Client: A phenylalanine on one of the target's strands sits where a binder's helix and sheet converge. The target is a DUF3077 domain-containing protein from Gammaproteobacteria, possibly just one domain of it.

Its sequence is: METEEAVNEHSGKPMTDETKTTPGVTYFYQGEGQTHPLFRIAEGIPCRSAREQASELMGYARDLSLTGLMDGDQQMLWASHYFAAMAKALLDDAELGLLR

My starting minibinder is: EKVLSIEDESDAKSLIAILSILKAGLKYLNGKIKFKIVKKDGEEYLVIEIGGNSFIFEFPNVLKNLNPEAQKQLKKLIE

Backbone model:
């Protein structure tokens, strides 16, 4: 059986962040009183895309926290919390995908 | 496939609460969050989709066995 060391030397190797994807093993924690998470990150999200979306979700979380504080709106504070948890889960799963 | 356990009932209540809160946040931010039911291997999964990223509710049996009032709430939240 021939090994791959002779074949790999000549091919272009597009081993970039764009080819790495989330493994789908990071879970979203949904709140207190629960001992298990309810949601997980899907497998197969390009890691660069996951990181970009996490940044966008943190923007939402920041805006919701301000709205919740200014208006005394606890629903918006909870929404901020969940968007931040989603962003963190995306970042954690993307990090695992990059490390392999 | 039987009546939901106490733990499964708690998970169902948590799901409804989370979806309600996320939908309220959507209203304020005009963001693009989609709620989908996706079939896979004979099971229906609830998926929250944001910009091509997906978050999967792990417990299709909980979803399938919601009482009628919870099913009604869920349908309103997903639309």
């Amino acid at each position: 059986m021939e090994t791959e060391e002779a074949v790999n030397e000549h091919s272009g190797k597009p081993m970039t962040d764009e080819t790495k994807t989330t493994p789908g093993v990071t879970y979203f924690y949904q709140g207190e009183g629960q001992t298990h998470p309810l949601f997980r990150i899907a497998e197969g999200i390009p890691c660069r895309s996951a990181r970009e979306q996490a940044s966008e979700l943190m923007g939402y979380a920041r805006d919701l926290s301000l709205t919740g504080l200014m208006d005394g709106d606890q629903q918006m504070l909870w929404a901020s919390h969940y968007f931040a948890a989603m962003a963190k889960a995306l970042l954690d799963d993307a990090e695992l995908g990059l490390l392999r | 496939e039987k009546v939901l356990s106490i733990e499964d009932e708690s998970d169902a209540k948590s799901l409804i609460a989370i979806l309600s809160i996320l939908k309220a946040g959507l209203k304020y931010l005009n963001g693009k969050i989609k709620f989908k039911i996706v079939k896979k291997d004979g099971e229906e999964y609830l998926v929250i989709e944001i910009g091509g990223n997906s978050f999967i509710f792990e417990f299709p049996n909980v979803l399938k066995n919601l009482n009628p009032e919870a099913q009604k709430q869920l349908k309103k939240l997903i639309e």

How do they fit together?

Consultant: All structures and binding changes here are computed, not measured. That phenylalanine, target F39, touches binder L15, I18, I48 and F57. The binder's first helix lies against the target's helices, while its third strand and the following loop pair with target L38 to A42.

Client: What does G25M+L26M+N61L do to the starting design?

Consultant: It gives a predicted gain and becomes the baseline. In the first helix, G25 only grazes the target and L26 has no steady contact. M25 nestles among target L64, M76, A79 and F83, and M26 reaches target Y60 and F83. Flexible, nonpolar methionines plausibly fill this hydrophobic surface better. Position 61 stays off the interface, though no mutation can be credited alone.

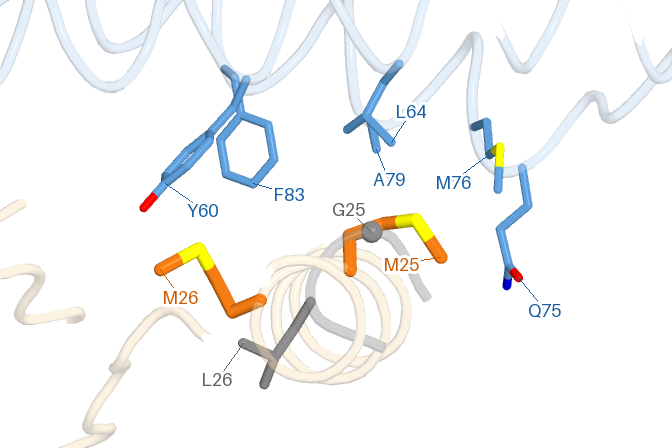
G25M and L26M near target Y60, L64, M76, A79 and F83, with old side chains gray, new ones orange and target residues blue. Dashes in these pictures mark polar contacts in a single prediction; the description keeps to bonds found in a majority of the models.

Client: What about N53H+F55V+I56D, in the third strand?

Consultant: That is a large predicted loss, so the baseline stays. N53 leaves target I45 and L90, position 55 gives up target F28, I41, M86 and L90, and position 56 loses its backbone hydrogen bond to target R40. The binder shifts. A smaller side chain and a new charge probably suit this largely nonpolar stretch poorly.

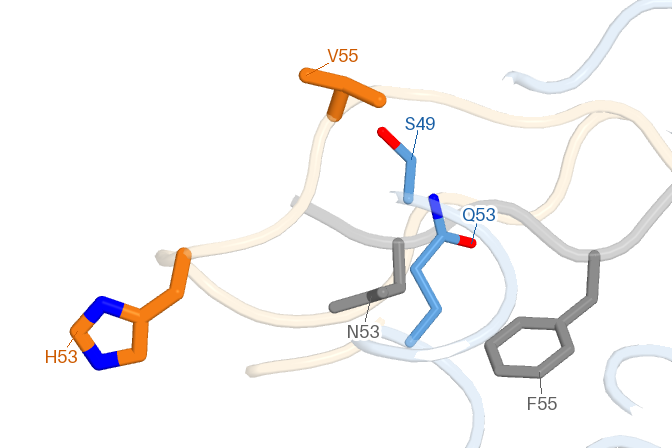
F55V and N53H near target S49 and Q53, with the old binder overlaid on the new pose.

Client: And P60V, in the second helix?

Consultant: It is predicted to be very harmful and is discarded. P60 has no steady target contact. V60 makes a backbone hydrogen bond with target R40, previously the partner of binder I56, as the binder repositions. Proline restricts the backbone and cannot donate such a bond, so it may help keep the strands aligned.

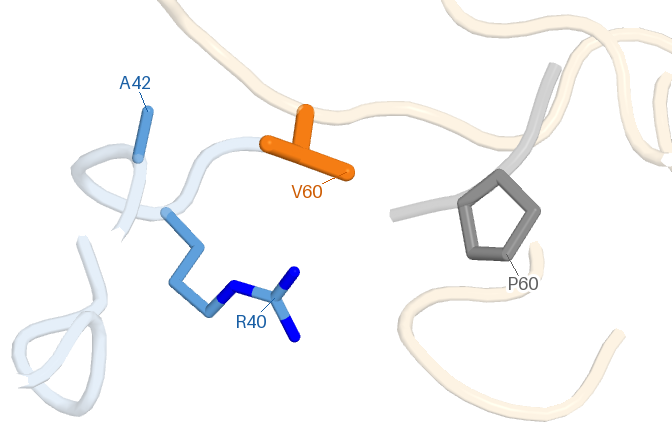
P60V near target R40 and A42, with the old binder overlaid.

Client: How does I6E+S10K fare?

Consultant: A predicted gain makes this the baseline. Neither first-helix position has a steady contact beforehand, and afterwards K10 merely brushes target Q34. Nearby, binder E7 gains a hydrogen bond to target T35. Charged residues may suit this exposed end of the helix, but their own contacts do not explain the result.

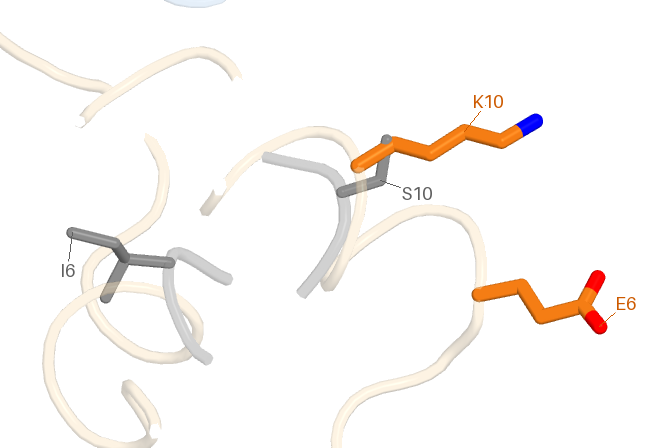
I6E and S10K with the old binder overlaid and no target residue close enough to draw.

Client: What does P60V do on this baseline?

Consultant: It brings a predicted loss and is not kept. Neither proline nor valine holds a target contact here, so the contacts offer no explanation.

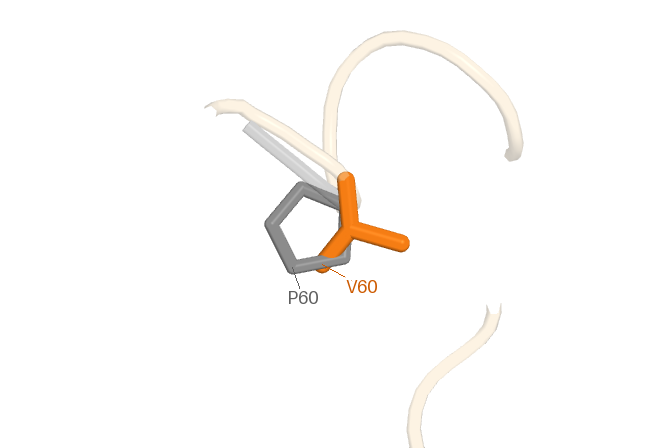
P60V, with no target residue close enough to draw.

Client: Suppose the step is F55I+F57H+F59L?

Consultant: The predicted loss is large, and the baseline stands. These phenylalanines line the third strand and following loop. I55 keeps target L90 but loses F28, I41 and M86. H57 only skims target F39, and L59 lets go of target H36 and scarcely reaches L38. Broad nonpolar rings seem to cover this surface better, although their individual shares are unclear.

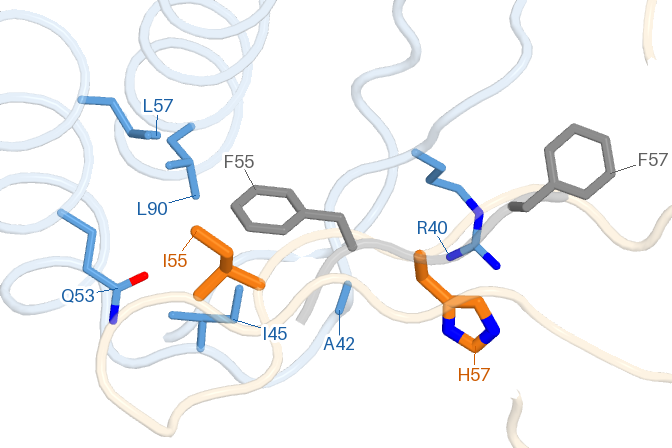
F55I and F57H near target R40, A42, I45, Q53 and L90, with the old binder overlaid.

Client: What happens with I18V?

Consultant: It is predicted to be harmful and is dropped. This first-helix position touches target Q30, F39 and Y82 either way, but binder L22 loses target Y82 and binder M26 loses target Y60. Valine is one carbon smaller and less suited to helices, which may loosen the fit.

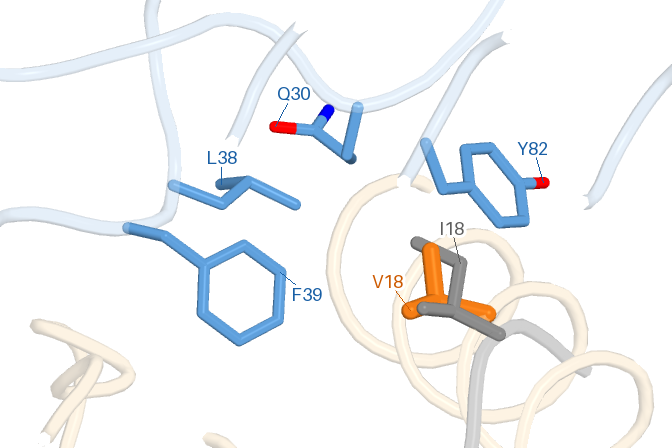
I18V among target Q30, L38, F39 and Y82.

Client: And I48V+G51V?

Consultant: A large predicted loss rules that out. In the second strand, I48 rests against target F39 and M86, whereas V48 reaches neither. V51 leans on target Q53, but the binder moves and its S54 loses the backbone bond to target A42. The shorter side chain, a loop deprived of glycine's flexibility, or both could be responsible.

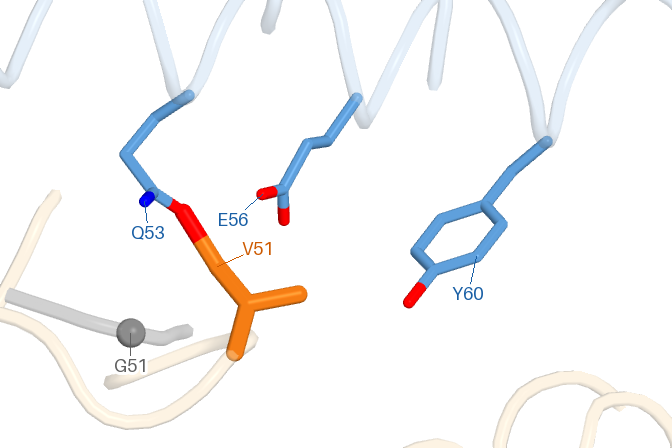
G51V near target Q53, E56 and Y60.

Client: What do you expect from I18R+L29V+F55Y?

Consultant: It is predicted to be very harmful, leaving the baseline unchanged. R18 hydrogen-bonds to target Y82 but abandons Q30 and F39. V29, also in the first helix, trades target L64 for F83, and Y55 loses target F28 and M86. Putting a charge and a hydroxyl into mostly nonpolar surroundings probably costs more than the new bond returns.

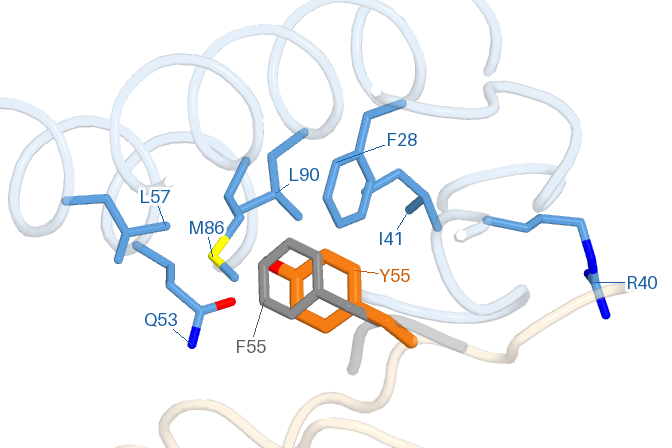
F55Y near target F28, I41, M86 and L90.

Client: How about G31K?

Consultant: This is predicted to be helpful and joins the baseline. G31, in the loop after the first helix, hardly meets target Y60, while K31 lies against it. Lysine's long chain can cover an aromatic ring with its charge still in water. That may outweigh binder I48 and I50 slipping off target M86 and L57.

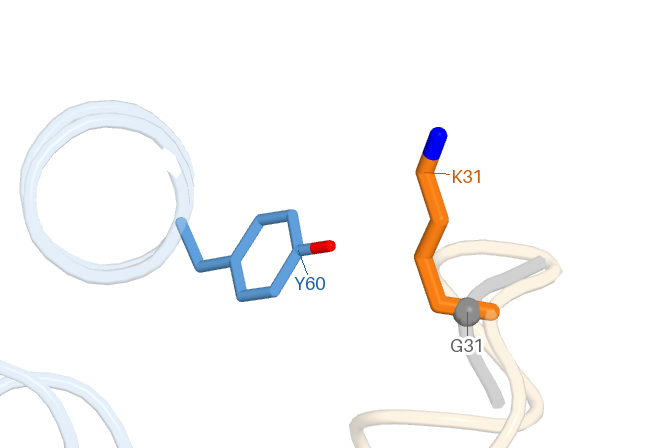
G31K beside target Y60.

Client: And N53K?

Consultant: It produces a large predicted loss and is set aside. Binder N53 fits against target I45, Q53 and L90 and hydrogen-bonds to S49. K53 exchanges all that for a salt bridge with target E52, and the backbone bond from binder S54 to target A42 disappears. The spot appears to suit a compact polar residue.

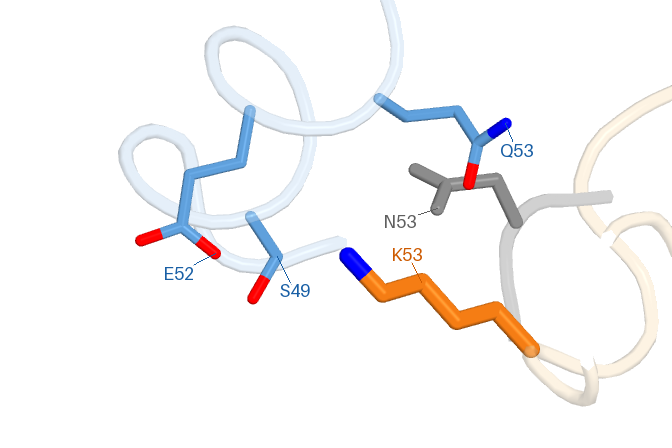
N53K near target S49, E52 and Q53, with the old binder overlaid.

Client: What does P60V do with K31 present?

Consultant: The result is a large predicted loss, so proline stays. Where P60 has no steady contact, V60 meets target Y27 and R40. The binder shifts and its N53 leaves target I45, again suggesting that proline helps hold the alignment.

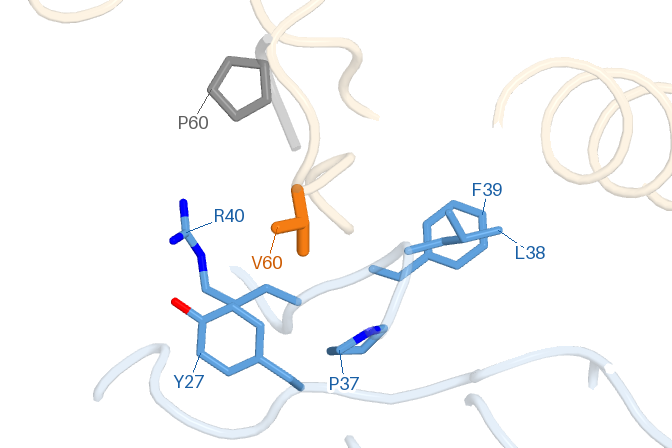
P60V near target Y27, L38, F39 and R40, with the old binder overlaid.

Client: What of S14E+I56L+K64S?

Consultant: That step is predicted to be harmful and is not retained. In the first helix, position 14 swaps its hydrogen bond with target Q34 for contact with L38. L56 keeps target A42 but loses R40, backbone bond included, perhaps because leucine favors strands less than isoleucine does. Position 64 stays clear of the target. Either lost bond could matter.

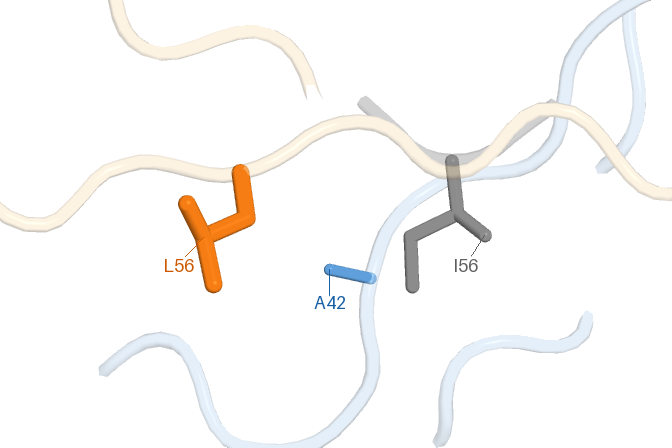
I56L beside target A42, with the old binder overlaid.

Client: And F59G?

Consultant: It gives a predicted loss, so F59 remains. The ring covers target H36 and L38, while glycine only grazes L38. Binder E7 also loses a hydrogen bond to target H36, so the ring may steady that corner.

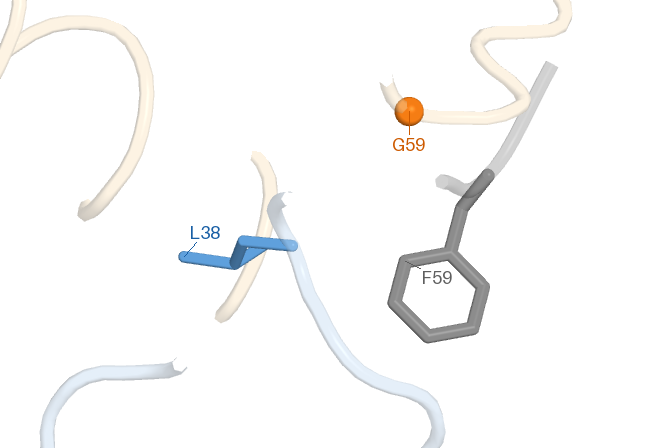
F59G beside target L38, with the old binder overlaid.

Client: How does I56L+P60V come out?

Consultant: It shows a large predicted loss and is discarded. Position 56 moves its backbone bond from target R40 to A42, and the previously unengaged position 60 bonds to the backbone of target L38. The binder shifts and its N53 leaves target I45 and Q53. The strand seems to slide out of register.

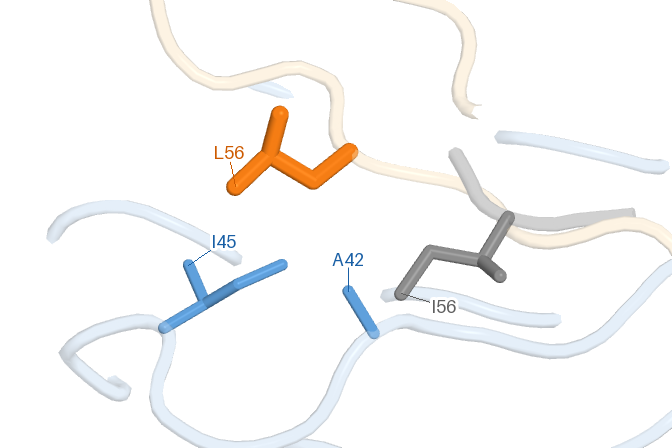
I56L near target A42 and I45, with the old binder overlaid.

Client: What about F55P+P60V?

Consultant: It is predicted to be very harmful, and the baseline holds. P55 loses the phenylalanine's contacts with target F28, I41, M86 and L90, while V60 takes up target Y27, L38 and F39. Proline fits poorly within a strand and probably disturbs the pairing, though P60V is unfavorable alone too.

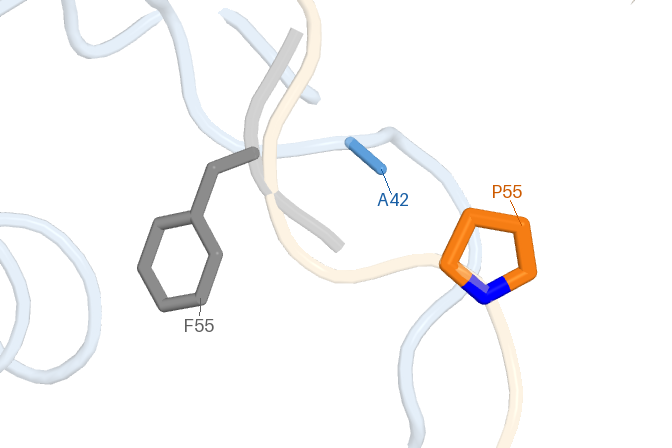
F55P beside target A42, with the old binder overlaid.

Client: Which design is best overall?

Consultant: The one carrying I6E+S10K+G25M+L26M+G31K+N61L, a large predicted gain over the start, with a confidently modelled interface.

Its sequence is: EKVLSEEDEKDAKSLIAILSILKAMMKYLNKKIKFKIVKKDGEEYLVIEIGGNSFIFEFPLVLKNLNPEAQKQLKKLIE

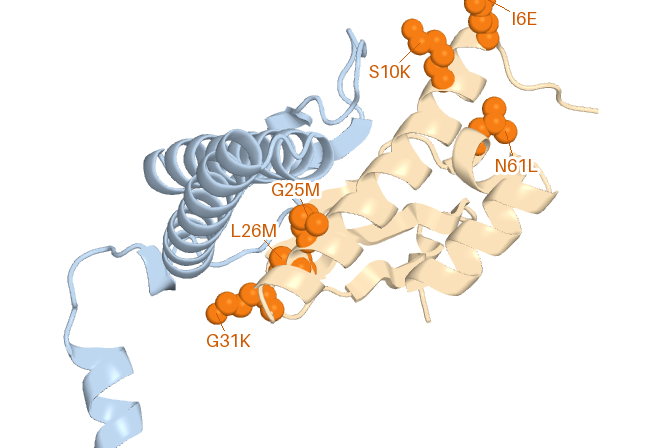
The final complex, with the target pale blue, the binder pale orange and side chains that differ from the start as orange spheres.

Client: So what does this target want from a binder?

Consultant: The predictions favor a nonpolar helix face beside a well-aligned strand. On the helix, they favor isoleucine at 18 against target F39 and Y82, and long hydrophobic side chains at 25 and 26 over target Y60, L64 and F83. Just beyond it, lysine at 31 covers target Y60.

Along the strand and following loop, they favor compact, polar N53, phenylalanines at 55, 57 and 59, and backbone bonds from binder S54, I56 and E58 to target A42, R40 and L38. Proline is preferred at 60, despite making no steady contact. The evidence for 25, 26, 55, 56 and 57 comes only from combined mutations.

The predictions disfavor shrinking the hydrophobic side chains, putting charges among them, or trading a snug fit and strand alignment for a new salt bridge or hydrogen bond.